# Fitting a nanobody to DivK, one side chain at a time

The target is DivK, a polar-differentiation response regulator from Betaproteobacteria: MGRRLLLVEDDERSRRLLVDVLGYYGFEVVSVGSGEEAIEVARRSLPDAALLDIQLPGISGFEVLAALRSMQGTDRLPILAVTASVMHEERARILEAGFDAYVPKPVNIRELTELLQRLLPESGPHDRG

The starting binder is a nanobody: QVQLVESGGGLVQAGGSLRLSCAASGRTSGLRTMGWFRQAQGKEREFVATILLRFGRTYYTNSVKGRFTISRDDATNTVYLQMNSLKPEDTAIYYCAATRFITGPGEVDPKEVDYWGQGTQVTVSS

Predicted starting complex, target first:
Amino acid sequence: MGRRLLLVEDDERSRRLLVDVLGYYGFEVVSVGSGEEAIEVARRSLPDAALLDIQLPGISGFEVLAALRSMQGTDRLPILAVTASVMHEERARILEAGFDAYVPKPVNIRELTELLQRLLPESGPHDRG
Amino acid sequence: QVQLVESGGGLVQAGGSLRLSCAASGRTSGLRTMGWFRQAQGKEREFVATILLRFGRTYYTNSVKGRFTISRDDATNTVYLQMNSLKPEDTAIYYCAATRFITGPGEVDPKEVDYWGQGTQVTVSS
């Protein structure tokens, strides 16, 4: 079941909403309010994908990305940037940092779930659990 | 930037096969998708196929599903379009396309394409 998501969002209401809605669509969501917590969660158990708010108090989504990519086994881990900004400068930073996709706020859940299914590897017969 | 160079086009009889290649050069580390569009004489450029470079997932327009296969060489910045069971309706200039982000449900909007190749002609005779 390769559908575990790490959600990093400092706003509690937004985090709660996304967990509930993504859960409804069949994702197992592990959510945290800070980048530091995100790194610790990923060290214990890698998610199948990560959704990182770019603008976090403390370490930023860019720093979380770098930390996740430094971990073993993350070369093909889909990492998505979630941001309210559509300015060309922020998009250029997101591109150069190595995020796989850009998800604008407010998040469209249908589009997000379709995007996640495209990024996640397909399960084979050996992955039935 | 990024330069995209297509090759492999030509003349083929209906039912035949061709394999197109697209080599990417320049600052390719920022690319997220590569794929193919085509433009028949007198028509708009239309999406054919795309591949997500990091993940290897592929998407096709309905008219080519089951006949065309897009793939990539992990060691190079080259993608291929294997075109089997070709029909006269497949006659077009085929353009390689690359994007810097993965967006939307799978088809790539031409307005979101960051780099285009020069095109290679495919002609399918009956």
């Amino acid at each position: 079941m390769g559908r575990r998501l790490l959600l990093v969002e400092d706003d509690e209401r937004s985090r709660r909403l996304l967990v509930d809605v993504l859960g409804y669509y069949g994702f197992e969501v592990v959510s945290v309010g800070s980048g530091e917590e995100a790194i610790e969660v990923a060290r214990r158990s890698l998610p199948d994908a990560a959704l990182l708010d770019i603008q976090l108090p403390g370490i930023s989504g860019f720093e979380v990305l770098a930390a996740l990519r430094s971990m073993q086994g993350t070369d093909r881990l889909p990492i998505l940037a979630v941001t309210a900004s559509v300015m060309h400068e922020e998009r250029a930073r997101i591109l150069e940092a190595g995020f796989d996709a850009y998800v604008p706020k407010p998040v469209n859940i249908r589009e997000l779930t379709e995007l996640l299914q495209r990024l996640l590897p397909e399960s084979g017969p050996h992955d039935r659990g | 930037q990024v330069q995209l160079v297509e090759s492999g086009g030509g003349l083929v009889q209906a039912g035949g096969s061709l394999r197109l290649s697209c080599a990417a050069s320049g600052r390719t580390s920022g690319l997220r998708t590569m794929g193919w569009f085509r433009q028949a004489q007198g028509k708009e450029r239309e999406f054919v196929a795309t591949i997500l470079l990091r993940f290897g997932r592929t998407y096709y327009t309905n008219s080519v599903k089951g006949r065309f296969t897009i793939s990539r060489d992990d060691a190079t910045n080259t993608v291929y379009l294997q075109m089997n069971s070709l029909k006269p309706e497949d006659t077009a200039i085929y353009y390689c396309a690359a994007t810097r982000f993965i967006t939307g449900p799978g088809e790539v909007d031409p307005k979101e394409v960051d780099y285009w190749g020069q095109g290679t002609q495919v002609t399918v005779s009956s």

The site spans two helical stretches of the target, one carrying Ile94 and Leu95 and the other Glu114, Leu115, Arg118 and Leu119. Between them lie Asp100, Ala101 and Tyr102, with a loop running from Asp75 to Pro78 nearby. At the start, the nanobody's CDR1 reaches the backbone around Leu95, CDR2 stretches from Arg76 to Arg118, and CDR3 touches both helices. Residues are numbered sequentially along each chain, not by an antibody scheme.

Every structure here is computed, and every effect comes from comparing predicted interfaces, not from measurement. Each trial modifies the best design so far, called the reference, and is judged against it.

## The three loops and their footing

After Arg54→Asn and Gly104→Gln, the first trial's binder is predicted to lose affinity relative to the starting design. Its Arg54, in CDR2, had formed a salt bridge with the target's Asp100 and hydrogen bonds with Asp75 and Arg76, while Gly104 in CDR3 only grazed the target's Arg118. The variant has no reliable placement on the target. Asparagine lacks arginine's reach and charge, a plausible cause, though either substitution could be responsible.

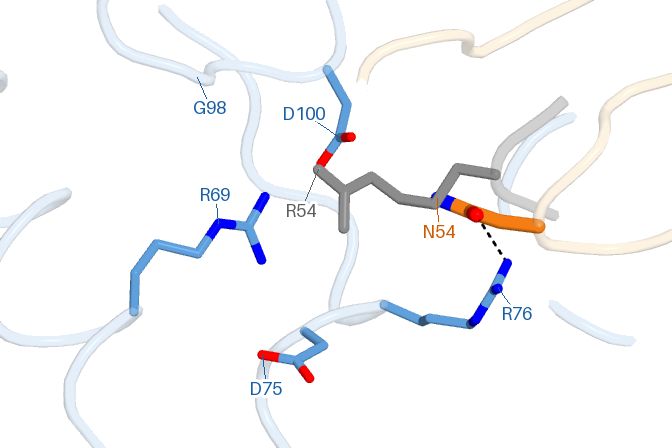
Arg54→Asn, with the old side chain in gray, the new one in orange, and target residues including Arg69, Asp75, Arg76 and Asp100 in blue. Only one of the repeated predictions is pictured each time, with dashes for its possible hydrogen bonds; the text goes by what most predictions agree on, which may be fewer bonds.

What Gly30→Ile and Leu52→Ile produce together is tighter predicted binding. In CDR1, glycine made no steady contact, whereas Ile30 rests against the target's Leu95. In CDR2, Ile52 lies against the target's Arg118 just as leucine did. The binder's Phe101 also picks up target Ala101, and its Ile102 picks up target Leu115. Extra hydrophobic contact may explain the gain, though the two substitutions cannot be separated. Both enter the reference.

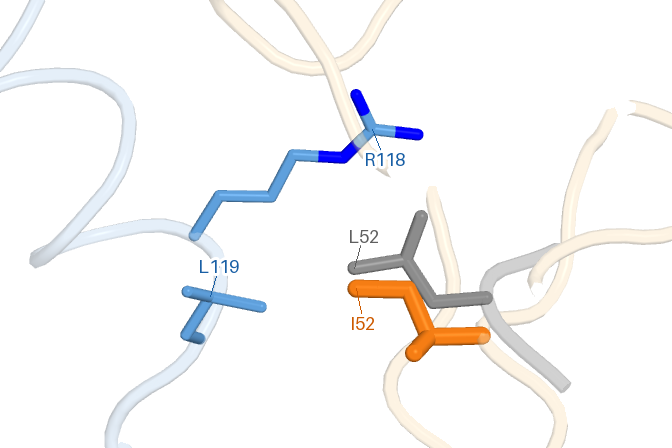
Leu52→Ile beside the target's Arg118 and Leu119.

Next come Arg32→Gly and Tyr59→His, and the predicted outcome is a loss of affinity. The binder's Arg32, in CDR1, had hydrogen-bonded to the target backbone at Leu95 and Phe99. Its Tyr59, in CDR2, had leaned on target Arg118 and bonded to that residue's backbone. Glycine has no side chain to offer and histidine is shorter than tyrosine, so two supports may go at once. No dependable bound structure emerges.

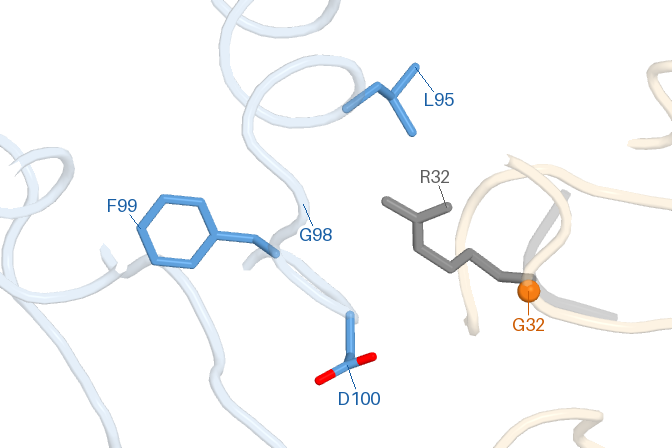
Arg32→Gly near the target's Leu95, Gly98, Phe99 and Asp100.

## CDR3 along the Arg118 helix

Given Gly104→Pro alone, the binder is predicted to bind worse. The glycine hardly brushed the target's Leu115 and Arg118, yet with proline the binder's position becomes uncertain. Lost contacts explain little here. Glycine permits backbone angles that proline's ring forbids, so the loop's shape may be what suffers.

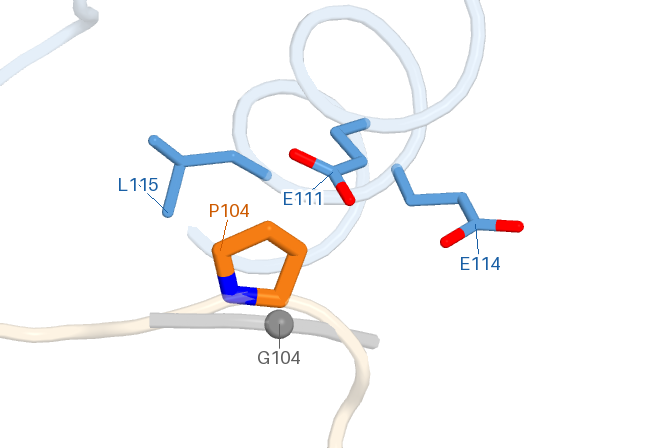
Gly104→Pro facing the target's Glu111, Glu114 and Leu115.

Carrying Gly106→Glu, the binder improves on the reference in predicted binding. Gly106 had made a backbone hydrogen bond to the target's Arg118. Now the neighboring Pro105 makes such a bond, and Glu106 lies against the arginine. A negative side chain should suit that positive neighbor, although no salt bridge appears. The binder's Phe55 slips away from target Leu77 and Asp100, but the net effect is favorable and Glu106 is carried forward.

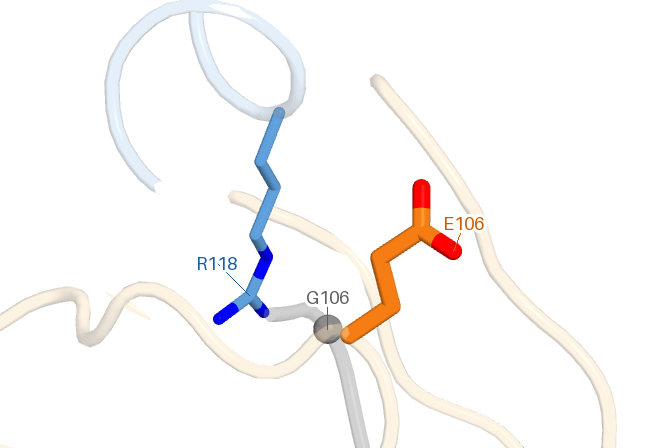
Gly106→Glu next to the target's Arg118.

After Ile30→Met and Glu106→Leu, the binder is expected to show lower affinity than the reference. Met30 keeps the contact with target Leu95 and adds Glu96, while Leu106 still touches target Arg118. These contacts do not account for the decline. Losing the negative charge beside Arg118 could matter, as could methionine's greater flexibility.

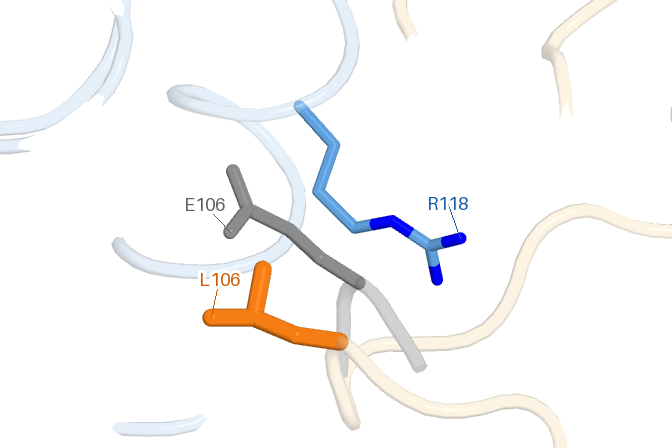
Glu106→Leu next to the target's Arg118.

## The Leu95 patch and the acidic Asp100

What Phe101→His and Gly104→Tyr produce is much weaker predicted binding. The binder's Phe101, in CDR3, had covered the target's Ile94, Leu95, Ala101 and Tyr102, and the smaller, more polar histidine keeps only Leu95. Tyr104 gains contact with target Glu111 and Glu114, hydrogen-bonding to the latter. Meanwhile the binder's Ile102 loses Leu115, Pro105 loses its bond to Arg118, and Arg32 its bond to Leu95. The new contacts seem poor compensation for the old.

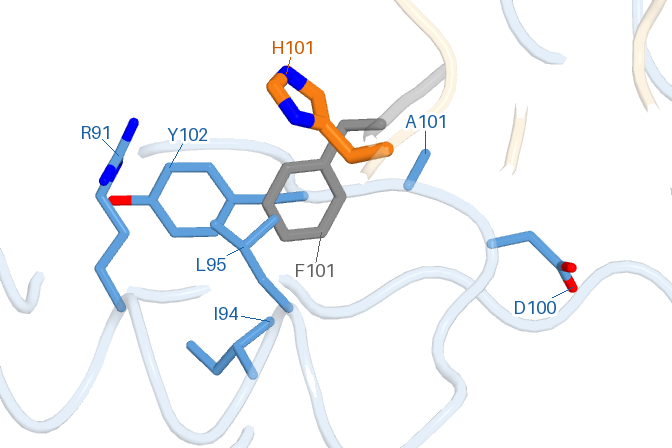
Phe101→His among the target's Ile94, Leu95, Ala101 and Tyr102.

For Arg54→Leu, the predicted outcome is a large loss of affinity. The binder's arginine had bonded to the backbone of target Asp75, lain against Arg76 and formed a salt bridge with Asp100. Leucine can make neither polar interaction, and no convincing complex is found. This single substitution suggests that those bonds far outweigh any repulsion between Arg54 and the target's nearby Arg69.

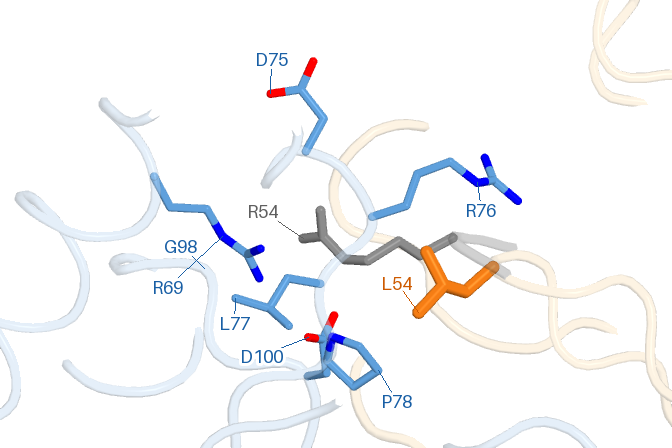
Arg54→Leu near the target's Arg69, Asp75, Arg76 and Asp100.

## CDR3 backbone and the neighboring side chains

If the binder is given Thr103→Pro and Pro105→Gly, it is expected to bind far worse. Both CDR3 positions keep their backbone hydrogen bonds to the target's Arg118, so the damage appears to lie elsewhere. The binder's Ile102 loses its backbone-to-backbone bond with target Asp100, and both Ile102 and Ile52 come away from Arg118. Although the binder's Phe55 regains Asp100, relocating the proline probably reshapes CDR3 unfavorably.

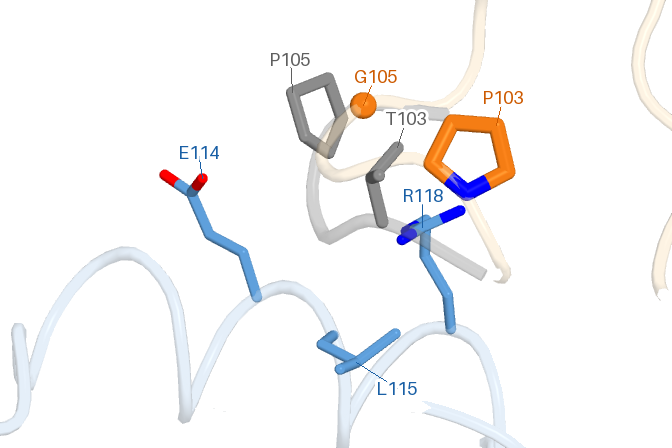
Thr103→Pro and Pro105→Gly alongside the target's Glu114, Leu115 and Arg118.

Carrying Arg57→Lys and Phe101→Gln, the binder is about level with the reference in predicted binding. Lys57 in CDR2 keeps arginine's bond to the backbone of target Arg118, adds one to Leu120, and settles against Arg118. Gln101 gives up the target's Ile94 and Leu95 but stays on Ala101 and Tyr102, forming hydrogen bonds with the tyrosine. The binder's Arg100 loses Leu95, and its Ile102 loses the backbone bond to target Asp100. New polar bonds may offset these losses, and the reference stays as it is.

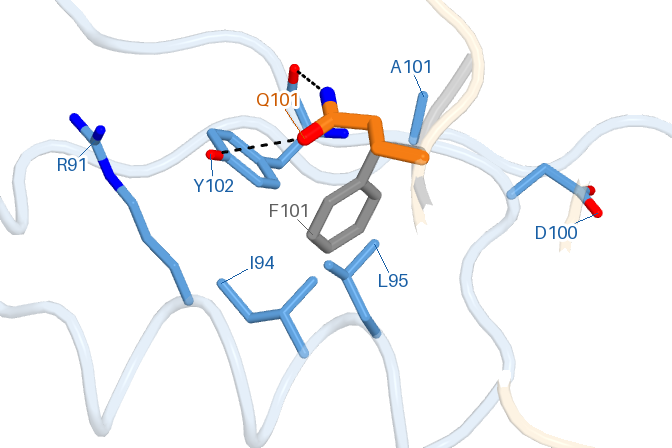
Phe101→Gln among the target's Ile94, Leu95, Ala101 and Tyr102.

After Ile30→Phe and Pro105→Asp, modelled affinity falls below that of the reference. Phe30 touches the target's Glu96 as well as Leu95. Asp105 preserves the backbone bond to target Arg118, but brings a negative charge close to target Glu114. The binder's Glu106 leaves Arg118 while Tyr59 regains it. Charge repulsion is a reasonable suspect, as is the loss of proline's rigidity, but the effect of Phe30 cannot be set aside.

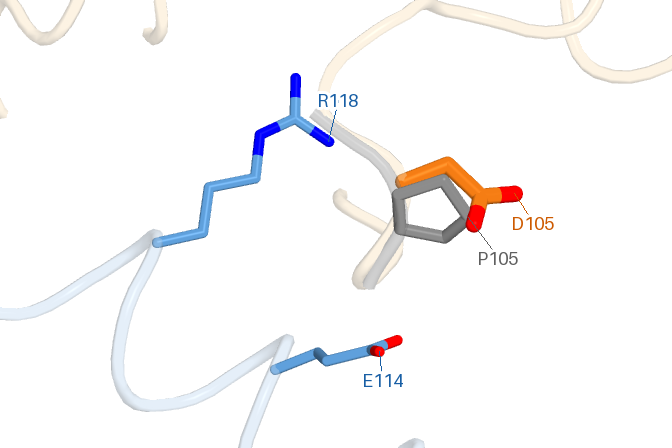
Pro105→Asp near the target's Glu114 and Arg118.

## CDR2 against the Arg76 loop

What Arg54→Ser produces is much weaker predicted binding, with no trustworthy docked arrangement. Serine can form hydrogen bonds, but it is uncharged and probably too short to link the target's Asp75 backbone and Asp100 as arginine did. Together with the asparagine and leucine variants, this suggests that binder position 54 needs length and positive charge, and that polarity alone is insufficient.

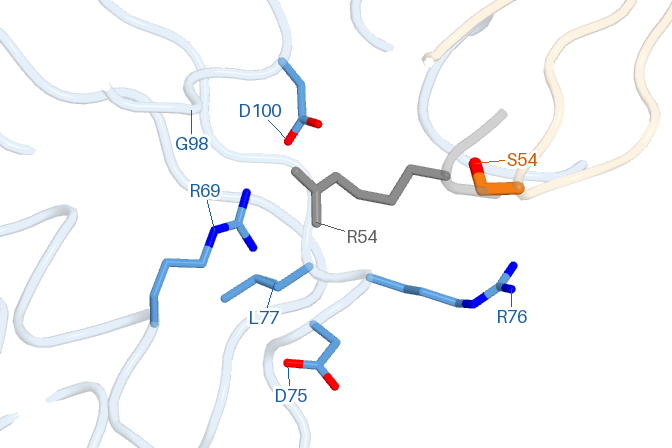
Arg54→Ser near the target's Arg69, Asp75, Arg76 and Asp100.

With Phe55→Leu, the predicted outcome is a large gain in affinity. The CDR2 leucine touches the same target residues as the ring did, Arg76, Pro78 and Leu119, and adds a backbone hydrogen bond to Arg76. Over in CDR1, the binder's Arg32 now forms a salt bridge with target Asp100. A smaller side chain may let the whole nanobody seat better. This design becomes the reference.

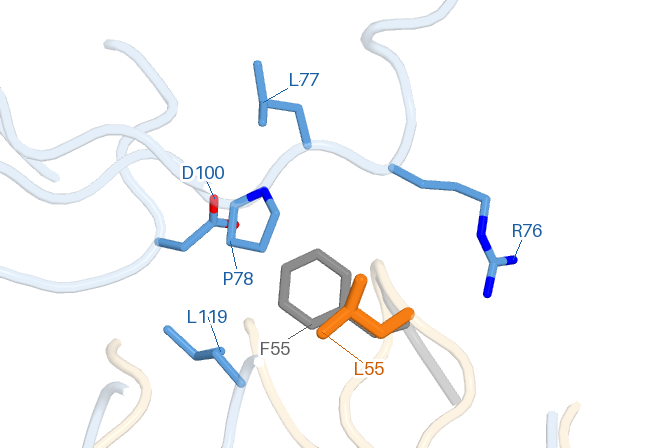
Phe55→Leu beside the target's Arg76, Pro78 and Leu119.

## Where the loops meet the two helices

Given Gly104→Pro on this newer reference, the binder is predicted to bind worse. Unlike the earlier proline variant, this one yields an interpretable complex, in which Pro104 presses on the target's Glu114 and Leu115 where glycine only skimmed them. Added contact brings no benefit, again suggesting that CDR3 needs glycine's freedom or small size here.

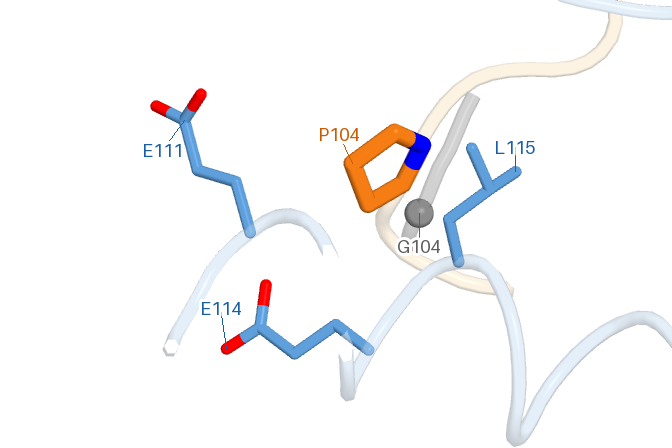
Gly104→Pro facing the target's Glu111, Glu114 and Leu115.

Carrying Phe101→Ile, the binder is heavily impaired in predicted binding. Isoleucine retains the target's Tyr102 but misses Ile94, Leu95 and Ala101. The losses spread, as the binder's Ile30 leaves Leu95, Arg54 no longer rests against Asp100, and Ile102 leaves Leu115. Being hydrophobic is apparently not enough, since a short, branched side chain does not span this patch as the flat ring does.

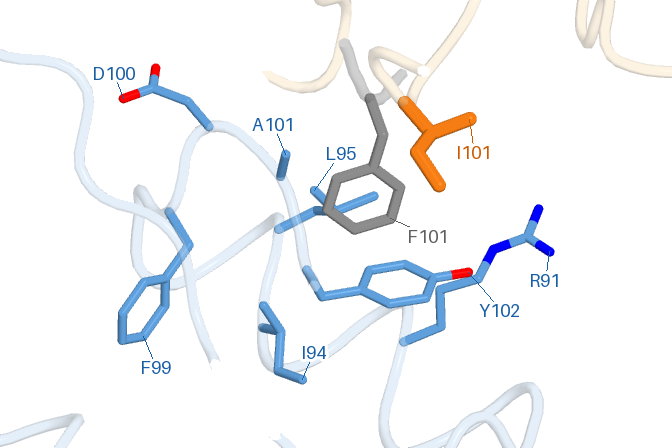
Phe101→Ile among the target's Ile94, Leu95, Ala101 and Tyr102.

After Leu55→Thr and Arg100→Gln, the binder is predicted to gain affinity over the reference. Thr55 keeps only the target's Pro78, giving up Leu119 and Arg76, backbone bond included. Gln100 in CDR3 touches target Leu95 as the arginine did. Elsewhere, the binder's Arg54 now lies against target Arg69, and its Phe101 reaches target Arg91. Less bulk at 55 or less positive charge facing an arginine-rich site might help, but the contacts do not settle which. Both substitutions are kept.

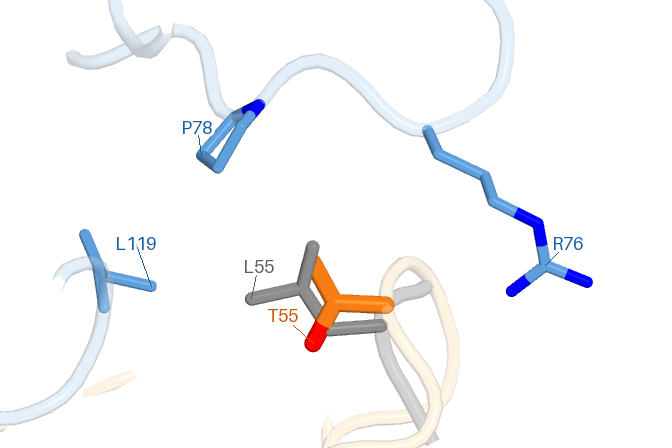
Leu55→Thr beside the target's Arg76, Pro78 and Leu119.

What Tyr59→His and Phe101→Tyr produce is weaker modelled binding. His59 still touches the target's Arg118 but loses the hydrogen bond to its backbone. Tyr101 holds only target Tyr102, dropping Arg91, Ile94, Leu95 and Ala101. The binder's Ile52 and Arg57 gain target Leu119, and Arg57 trades Pro121 for a bond to the Arg118 backbone. The added hydroxyl may displace the ring at 101, though the histidine could share the blame.

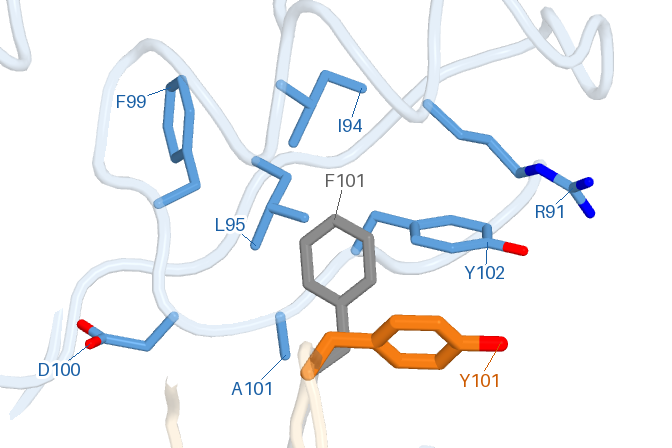
Phe101→Tyr among the target's Arg91, Ile94, Leu95, Ala101 and Tyr102.

## What DivK asks of a binder

The best design overall carries Gly30→Ile, Leu52→Ile, Phe55→Thr, Arg100→Gln and Gly106→Glu. It is predicted to bind far better than the start, with a confidently modelled interface.

Its sequence is: QVQLVESGGGLVQAGGSLRLSCAASGRTSILRTMGWFRQAQGKEREFVATIILRTGRTYYTNSVKGRFTISRDDATNTVYLQMNSLKPEDTAIYYCAATQFITGPEEVDPKEVDYWGQGTQVTVSS

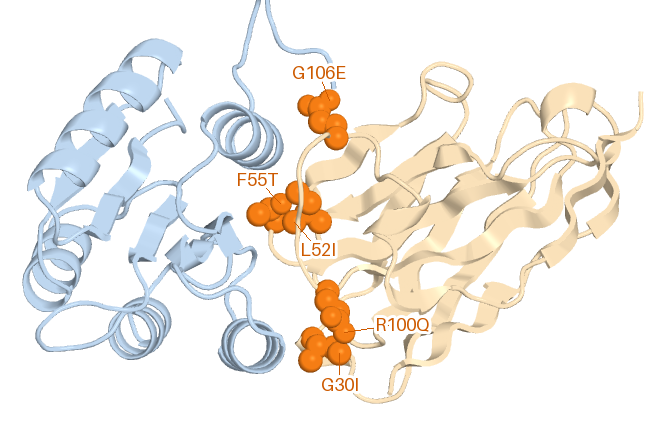
The whole final complex, with the target in pale blue, the binder in pale orange, and side chains that differ from the start as orange spheres.

The predictions favor a binder that meets the target's Asp100 with positive charge. Arginine at binder position 54 is the clearest requirement, and Arg32 joins it in a second salt bridge while bonding to the target backbone. On the patch around target Leu95, they favor phenylalanine at binder position 101, with Ile30 and Gln100 alongside. Glutamine at 101 holds level only in a trial that also includes Lys57.

Along the target's Arg118 helix, the favored arrangement keeps the binder's Ile102 on Leu115 and Leu119, with Tyr59, Glu106 and the CDR3 backbone gathered around Arg118. Beside target Pro78, binder position 55 does better with something smaller than phenylalanine.

The predictions argue against a short, neutral residue at binder position 54, isoleucine at 101 and proline at 104. Paired trials also caution against other replacements for Gly104, moving the proline from 105, or placing an acid there near the target's Glu114. At this site, added contacts seem to help only when the loops can keep their fit.